# Fitting a minibinder to a PaaI family thioesterase

A phenylalanine ring stands among the strands that form the binding site on the target, a PaaI family thioesterase from Paraburkholderia. The binder is a 67-residue minibinder with two helices joined by a loop.

Target sequence: MKPANQDHAFITRFLETPHTPLPVLSNPMAIALGTHIVAADPQQGRLELEFTPSETFVQGTGVLQGGAVAGMLDFAMAFSVLARLGDTGTCATVDLTTAFLRAAPAGRYRAIGEIVRSGKSIAFCRAELWKHDDARGPVATAMATFVASSS

Starting binder: MSEEMREDLALIIAYRRDLDEHYDRLLAAGARGEYSPATVRAIEAKWRRASARLDEWIAQLAEELRR

Here is the predicted structure of the unmutated complex.
């Protein structure tokens, strides 16, 4: 019997009260990134996460590590896929291509993840990462391929 | 089995077009001066590599289906 996917449980809880941001406490990286689910639309394959990354991810010039930026984008896309799977469903990143467009200073961020196309076991996703209250454009974008297994 | 491969091939071909649309938008922003020339060159290199990988995957599935 497969164990329930702990990340999926937080998506399910968010959907019960969808106007209340929900902290993601299922894994240490999500905790360190200060991750909250703030919007989810599984039917459209879209999910939005908010982050306040800890100082651990900030480099000497006051900008976030590229790995943290990529991680925030990956979480948003992966959660978009998980939201369409059953509670024992899993997905794994096959590749992740990040375009770093602007410096990402320390602070609060929003990632918008969405499924671009999906089949039975493959999902192609994209994401944008925006600094909170900055309408100039995203600091980074990503495209990724996931393999998925449902319950 | 060949039905699943045909579905995967169609999915990847459609996504190959989505990839071009994504990078076309990024490069349009670059042409407007929104990014440094080094960033624009990096975006073009990423597009080339991602495209080549998908084209290789498409060719591989198409070859398998001809058997």
């Amino acid at each position: 019997m497969k164990p329930a996917n702990q990340d999926h449980a937080f998506i399910t809880r968010f959907l019960e009260t969808p106007h209340t941001p929900l902290p993601v406490l299922s894994n240490p990286m999500a905790i360190a990134l200060g991750t909250h689910i703030v919007a989810a639309d599984p039917q459209q394959g879209r999910l939005e996460l908010e982050f306040t990354p800890s100082e651990t991810f900030v480099q000497g010039t006051g900008v976030l590590q590229g790995g943290a930026v990529a991680g925030m984008l990956d979480f948003a896309m992966a959660f978009s896929v998980l939201a369409r799977l059953g509670d024992t469903g899993t997905c794994a990143t096959v590749d992740l291509t990040t375009a770093f467009l602007r410096a990402a200073p320390a602070g609060r961020y929003r990632a918008i993840g969405e499924i671009v196309r999906s089949g039975k076991s493959i999902a192609f996703c994209r994401a944008e990462l925006w600094k909170h209250d900055d309408a100039r454009g995203p600091v980074a974008t990503a495209m990724a391929t996931f393999v998925a297994s449902s319950s | 089995m060949s039905e699943e491969m045909r579905e995967d091939l169609a999915l990847i071909i459609a996504y190959r077009r989505d990839l071009d649309e994504h990078y076309d938008r990024l490069l349009a922003a670059g042409a407007r001066g929104e990014y440094s020339p080094a960033t624009v060159r990096a975006i073009e290199a990423k597009w080339r590599r991602a495209s080549a990988r998908l084209d290789e995957w498409i060719a591989q599935l198409a070859e398998e289906l001809r058997r």

All structures and outcomes here come from computation, not experiment. Every mutation is in the binder, and each mutant is built on and compared with the template, the best design so far.

## 1. p.Thr39Val

Problem: Binder Thr39, in helix 2, grazes target Phe100. Give a verdict on p.Thr39Val: tighter, looser or the same predicted binding?

Solution: About the same. The mutant cannot be placed reliably on the target, so the effect of trading a hydroxyl for a methyl is unclear. The template stays.

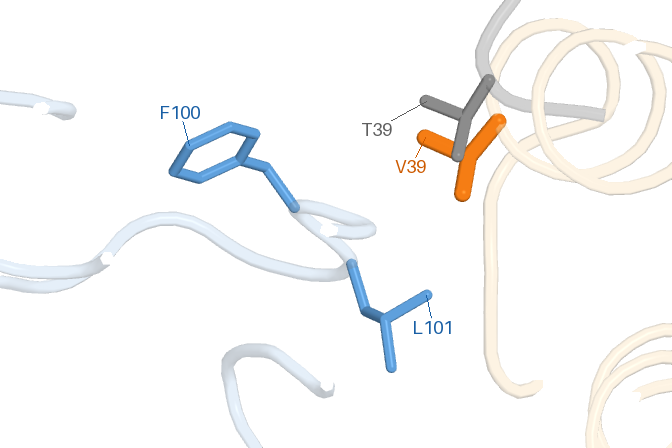
Binder p.Thr39Val near target Phe100 and Leu101, with the old side chain gray, the new one orange and target residues blue. Dashes in these pictures mark polar contacts in a single prediction; the text follows the consensus of the predictions, so the two can differ.

## 2. p.Lys46Thr and p.Trp57Met

Problem: In helix 2, Lys46 lies against target Thr98 and hydrogen-bonds to its backbone, while Trp57 covers target Ile122 and Phe124. What are p.Lys46Thr and p.Trp57Met likely to do to binding?

Solution: Likely diminish it, so both are dropped. No dependable pose emerges. Threonine may be too short to reach the target backbone, though neither mutation is tested alone.

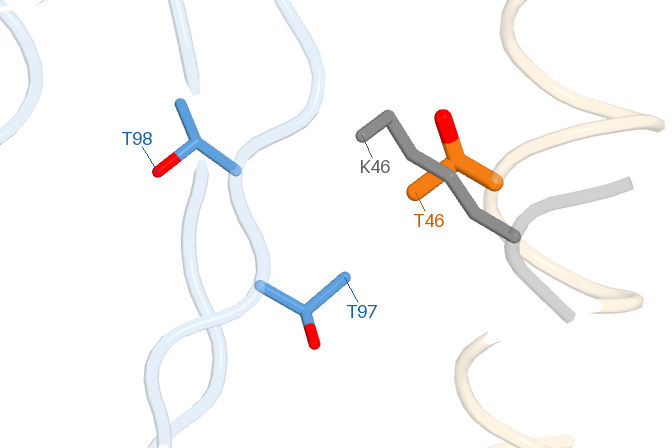
Binder p.Lys46Thr with target Thr97 and Thr98.

## 3. p.Tyr15Met, p.Asp18Leu and p.Arg25Lys

Problem: In helix 1, Tyr15 rests on target Phe124 and Met143, Asp18 touches target Val116 and forms a salt bridge with target Arg117, and Arg25 sits near the like-charged target Arg126. State how p.Tyr15Met, p.Asp18Leu and p.Arg25Lys alter the predicted interaction.

Solution: It is diminished, and the template stands. The binding geometry is uncertain, but losing an aromatic ring and an acidic group could both hurt, while lysine retains the positive charge.

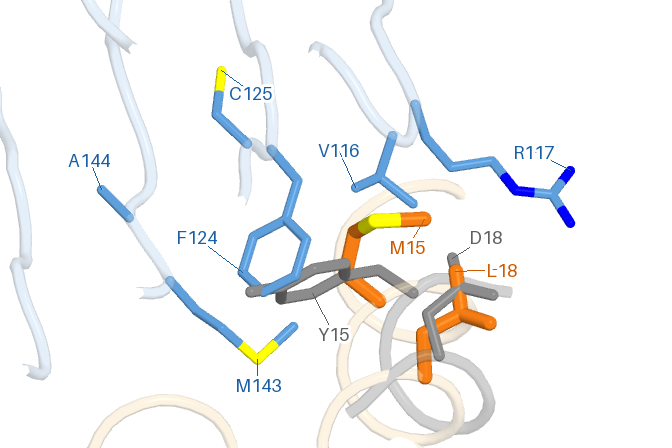
Binder p.Tyr15Met and p.Asp18Leu with target Val116, Arg117, Phe124 and Met143.

## 4. p.Glu4Arg, p.Leu11Phe and p.Arg53Met

Problem: In helix 1, Glu4 brushes target Ser121, and Leu11 nestles against target Arg117, Ser118, Ile122 and Phe124. In helix 2, Arg53 forms a salt bridge with target Asp95. Could p.Glu4Arg, p.Leu11Phe and p.Arg53Met boost affinity?

Solution: No, they likely reduce it and are discarded. The mutant has no reliable placement. Methionine cannot form the salt bridge and phenylalanine may crowd its neighbours, but the blame cannot be divided.

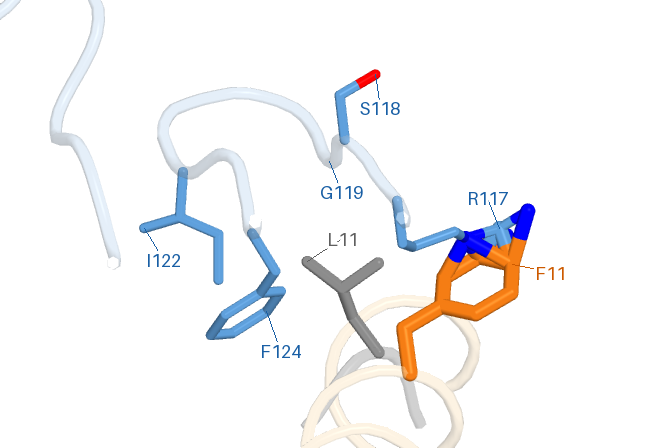
Binder p.Leu11Phe with target Arg117, Ser118, Ile122 and Phe124.

## 5. p.Leu11Phe and p.Asp18Glu

Problem: Binder Leu11 and Asp18 both meet target Arg117, through packing and charge respectively. Give a verdict on p.Leu11Phe with p.Asp18Glu: tighter, looser or the same?

Solution: Predicted looser, with the pose unresolved, so neither is kept. Glutamate preserves the charge, which suggests that its extra length, the bulk of phenylalanine, or both fit poorly.

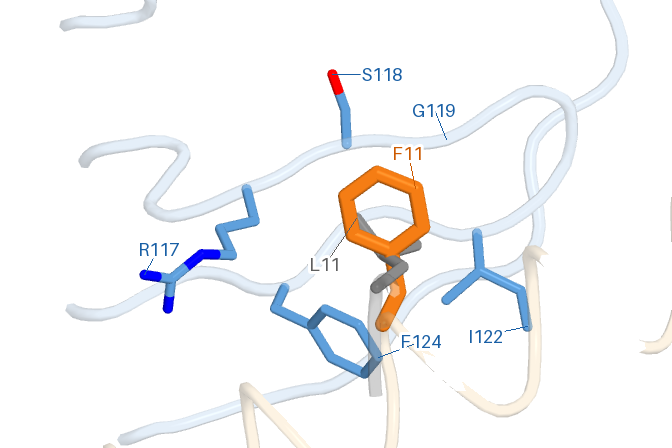
Binder p.Leu11Phe beside target Arg117, Ser118, Ile122 and Phe124.

## 6. p.Ile43Tyr

Problem: Binder Ile43, in helix 2, leans on Leu101 in a target loop. What is p.Ile43Tyr likely to do to binding?

Solution: Likely diminish it, and isoleucine stays. No trustworthy pose is found. A large ring with a polar tip may not suit this aliphatic contact.

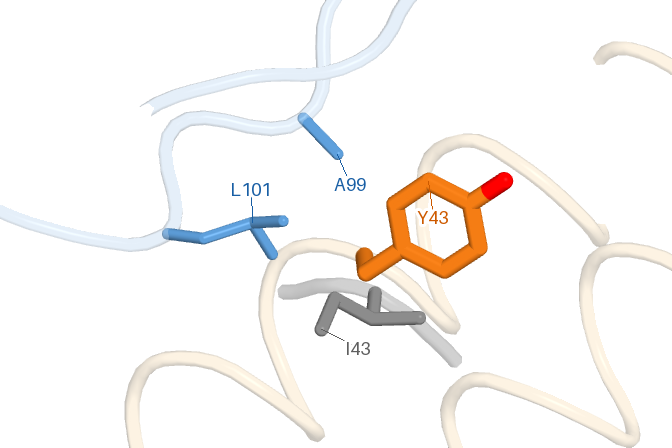
Binder p.Ile43Tyr, laid onto the template's pose, with target Ala99 and Leu101.

## 7. p.Ala14Gly

Problem: Binder Ala14, in helix 1, touches target Arg117. State how p.Ala14Gly alters the predicted interaction.

Solution: It leaves the interaction roughly unaltered and is not adopted. The methyl group seems dispensable, although the mutant's placement is in doubt.

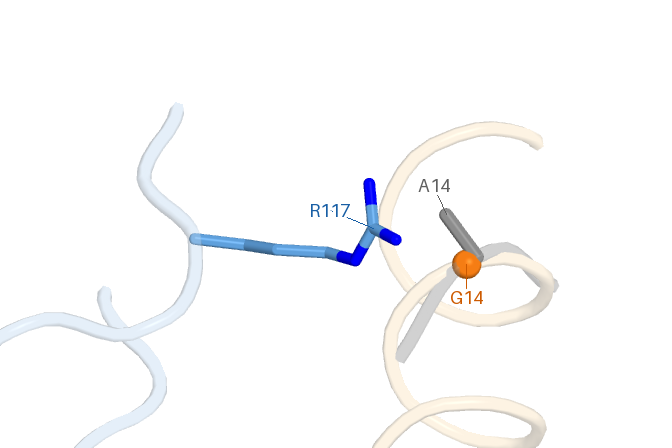
Binder p.Ala14Gly with target Arg117.

## 8. p.Ala14Gly, p.Tyr35Phe and p.Trp57Arg

Problem: Binder Ala14 touches target Arg117, Tyr35 in the binder's loop meets target Leu101, and binder Trp57 covers target Ile122 and Phe124. Could p.Ala14Gly, p.Tyr35Phe and p.Trp57Arg boost affinity?

Solution: Yes, they likely boost it, and this mutant becomes the template. The Gly14 backbone hydrogen-bonds to target Arg117, perhaps because the missing methyl allows a closer approach. Phe35 stays on target Leu101, and Arg57 has no lasting target contact.

Elsewhere, binder His22 gains a hydrogen bond to target Thr141 and binder Glu34 a salt bridge with target Arg102, while binder Leu11 leaves target Arg117 and Phe124. This mutant alone cannot show which mutation deserves credit.

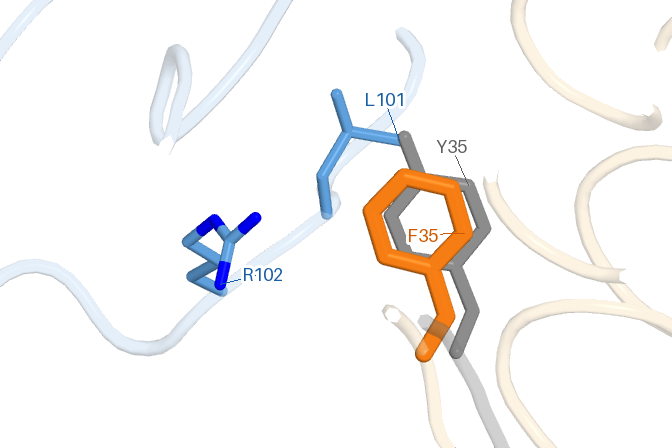
Binder p.Tyr35Phe with target Leu101 and Arg102.

## 9. p.Tyr15Phe

Problem: Binder Tyr15 rests on target Phe124 and Met143. Give a verdict on p.Tyr15Phe: tighter, looser or the same?

Solution: Predicted much tighter, giving a new template. Phe15 keeps both partners, binder Leu11 regains target Phe124, and binder Lys46 loses a contact with target Ala99. This greasy patch probably favors a ring without a hydroxyl, which is costly to bury unpaired.

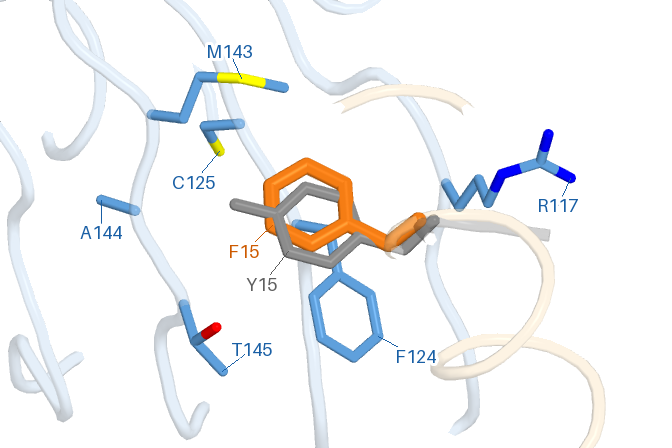
Binder p.Tyr15Phe with target Arg117, Phe124, Met143 and Thr145.

## 10. p.Thr39Val

Problem: In the current template, binder Thr39 sits against target Leu101. What is p.Thr39Val likely to do to binding now?

Solution: Likely diminish it sharply, so threonine stays. No convincing pose appears, and the contacts do not explain the loss, since valine should suit a leucine partner. The hydroxyl may support a local shape that matters more here than in the starting design.

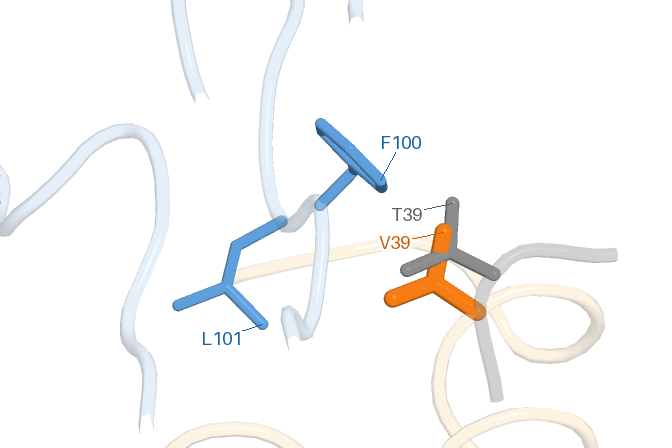
Binder p.Thr39Val with target Phe100 and Leu101.

## 11. p.Ala59Arg

Problem: Binder Ala59, in helix 2, has no consistent target contact. State how p.Ala59Arg alters the predicted interaction.

Solution: It is essentially unaltered, and the template stays. Arg59 finds no steady partner either, probably because this position lies outside the interface.

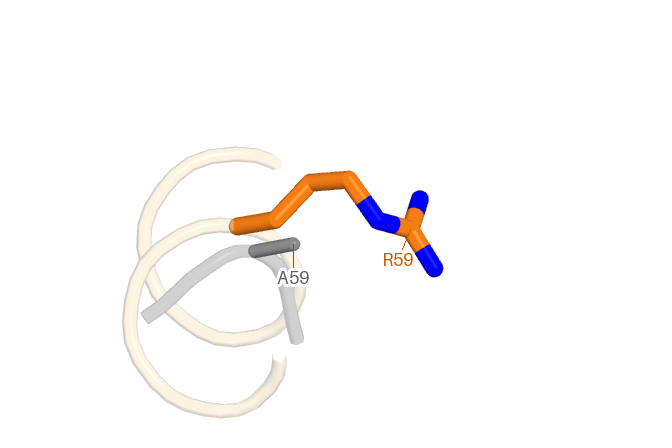
Binder p.Ala59Arg, with no target residue close enough to draw.

## 12. p.Asp18Trp

Problem: Binder Asp18 touches target Val116 and pairs with target Arg117. Could p.Asp18Trp boost affinity?

Solution: No, it likely reduces it greatly and is rejected. The pose is uncertain, but tryptophan removes the charge and adds bulk. Mutants carrying leucine or glutamate here also fared worse, consistent with a preference for a short acid.

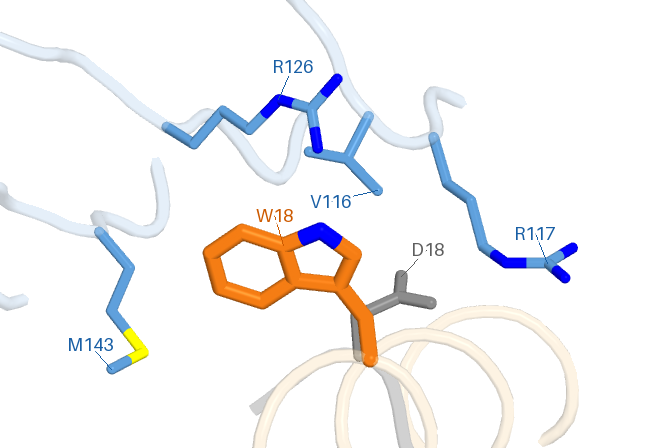
Binder p.Asp18Trp with target Val116, Arg117, Arg126 and Met143.

## 13. p.Phe35Tyr

Problem: Binder Phe35 lies on target Leu101. Give a verdict on p.Phe35Tyr: tighter, looser or the same?

Solution: Predicted looser, so phenylalanine stays. Tyr35 still reaches target Leu101, but its hydroxyl presumably suits this nonpolar contact less well. The reversal suggests that p.Tyr35Phe contributed to the gain in mutant 8.

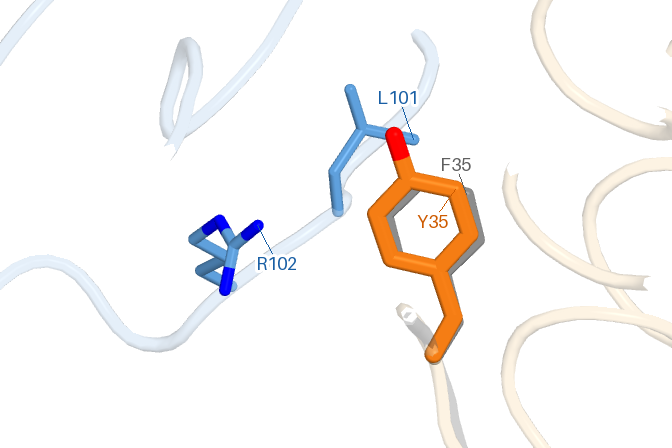
Binder p.Phe35Tyr with target Leu101 and Arg102.

## 14. p.Phe15Glu

Problem: Binder Phe15 contacts target Phe124 and Met143. What is p.Phe15Glu likely to do to binding?

Solution: Likely diminish it severely, and the template stands. The mutant cannot be positioned with confidence. Glutamate probably gives up the ring's packing while forcing a charge onto a hydrophobic surface.

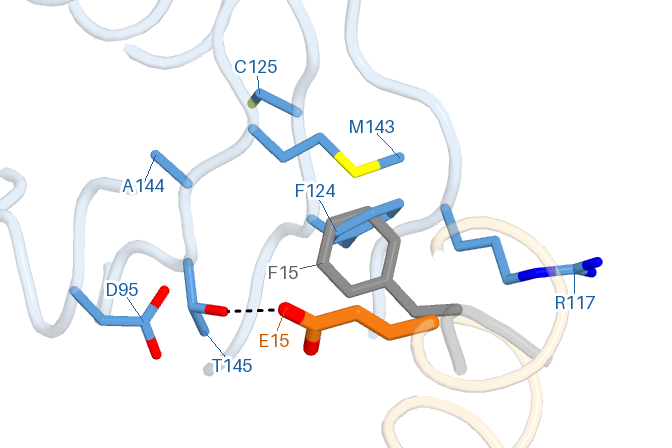
Binder p.Phe15Glu with target Asp95, Arg117, Phe124 and Met143.

## 15. p.Ile12Thr and p.Arg49Gln

Problem: Binder Ile12, in helix 1, touches target Phe124, while Arg49, in helix 2, has no regular target partner. State how p.Ile12Thr and p.Arg49Gln alter the predicted interaction.

Solution: It is enhanced, and both enter the template. Thr12 still touches target Phe124, and Gln49 remains unengaged. The contacts explain neither the gain nor which mutation supplies it.

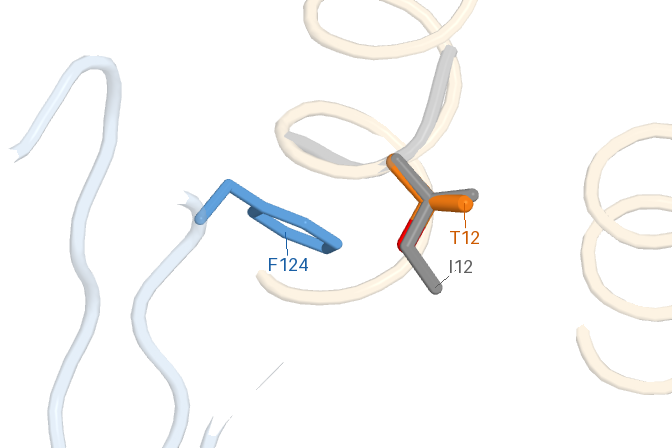
Binder p.Ile12Thr with target Phe124.

## 16. p.Asp24Glu and p.Thr39Val

Problem: Binder Asp24, in helix 1, makes no stable target contact, and binder Thr39 rests on target Leu101. Could p.Asp24Glu and p.Thr39Val boost affinity?

Solution: No, they likely reduce it greatly and are dropped. Glu24 finds no steady partner, Val39 only skims target Phe100 and Leu101, and binder Lys46 stops packing against target Thr98. Given mutant 10, valine is the likelier cause, perhaps by shifting helix 2.

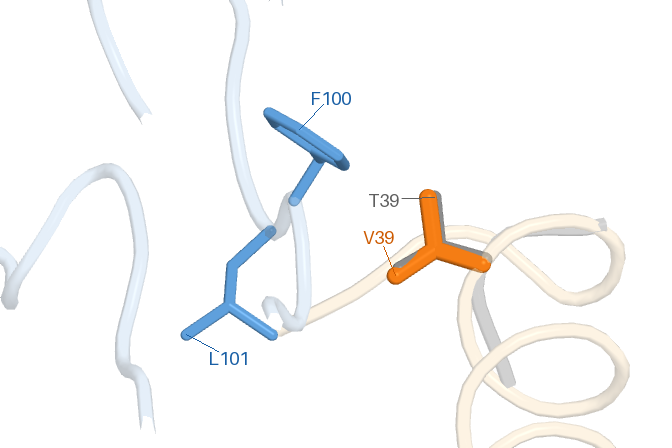
Binder p.Thr39Val beside target Phe100 and Leu101.

## 17. p.Asp8Asn, p.Arg17Ala and p.Ile43Leu

Problem: In helix 1, Asp8 grazes target Ile122 and Arg17 has no steady target contact. Binder Ile43 leans on target Leu101. Give a verdict on p.Asp8Asn, p.Arg17Ala and p.Ile43Leu: tighter, looser or the same?

Solution: Predicted about the same, so none is kept. Asn8 and Ala17 engage no more than their predecessors. Leu43 reaches target Ala99 as well as Leu101, but binder Thr39 loses target Leu101, possibly an even trade.

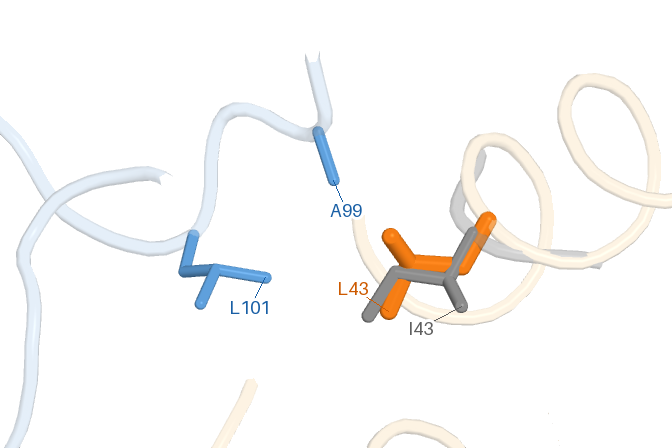
Binder p.Ile43Leu with target Ala99 and Leu101.

## 18. p.Tyr23Phe and p.Ile43Leu

Problem: Binder Tyr23, in helix 1, brushes target Thr97 and Ala99, and binder Ile43 meets target Leu101. What are p.Tyr23Phe and p.Ile43Leu likely to do to binding?

Solution: Likely little, and the template stays. Phe23 settles against target Thr97. Leu43 again adds target Ala99 while binder Thr39 loses target Leu101, so the packing seems rearranged without net benefit.

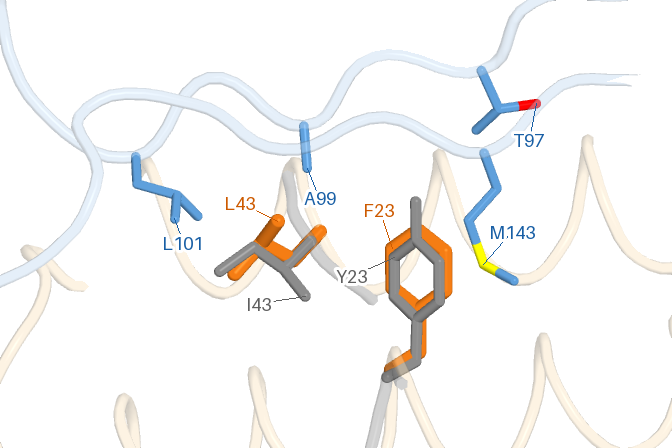
Binder p.Ile43Leu and p.Tyr23Phe with target Thr97, Ala99, Leu101 and Met143.

## What the target wants

The best design is mutant 15, which carries p.Ile12Thr, p.Ala14Gly, p.Tyr15Phe, p.Tyr35Phe, p.Arg49Gln and p.Trp57Arg. It is predicted to bind far better than the start, with a confidently modelled interface.

Final binder: MSEEMREDLALTIGFRRDLDEHYDRLLAAGARGEFSPATVRAIEAKWRQASARLDERIAQLAEELRR

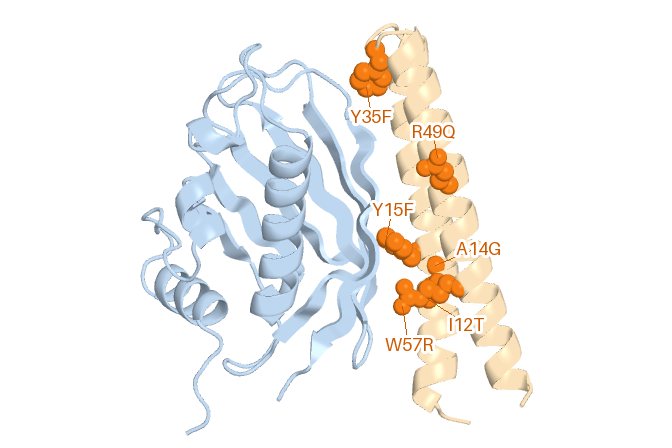
The final complex, with the target pale blue, the binder pale orange and side chains that differ from the start as orange spheres.

The predictions favor nonpolar cover for two target patches. Target Phe124 and Met143 take phenylalanine at binder position 15, flanked by Leu11, Thr12 and Leu19. Target Leu101 takes phenylalanine at binder position 35, together with Leu26, Thr39 and isoleucine or leucine at 43.

Polar contacts surround these patches in the model. Binder Asp18 and the Gly14 backbone engage target Arg117, binder Glu34 pairs with target Arg102, and binder Arg53 with target Asp95. Binder Glu4, His22 and Lys46 hydrogen-bond to target Ser121, Thr141 and the Thr98 backbone, respectively. Most of these are not tested singly.

In the binder, the predictions argue against hydroxyl-bearing rings at 15 and 35, an acid at 15, bulk in place of the short acid at 18, tyrosine at 43 and, in the improved designs, valine at 39.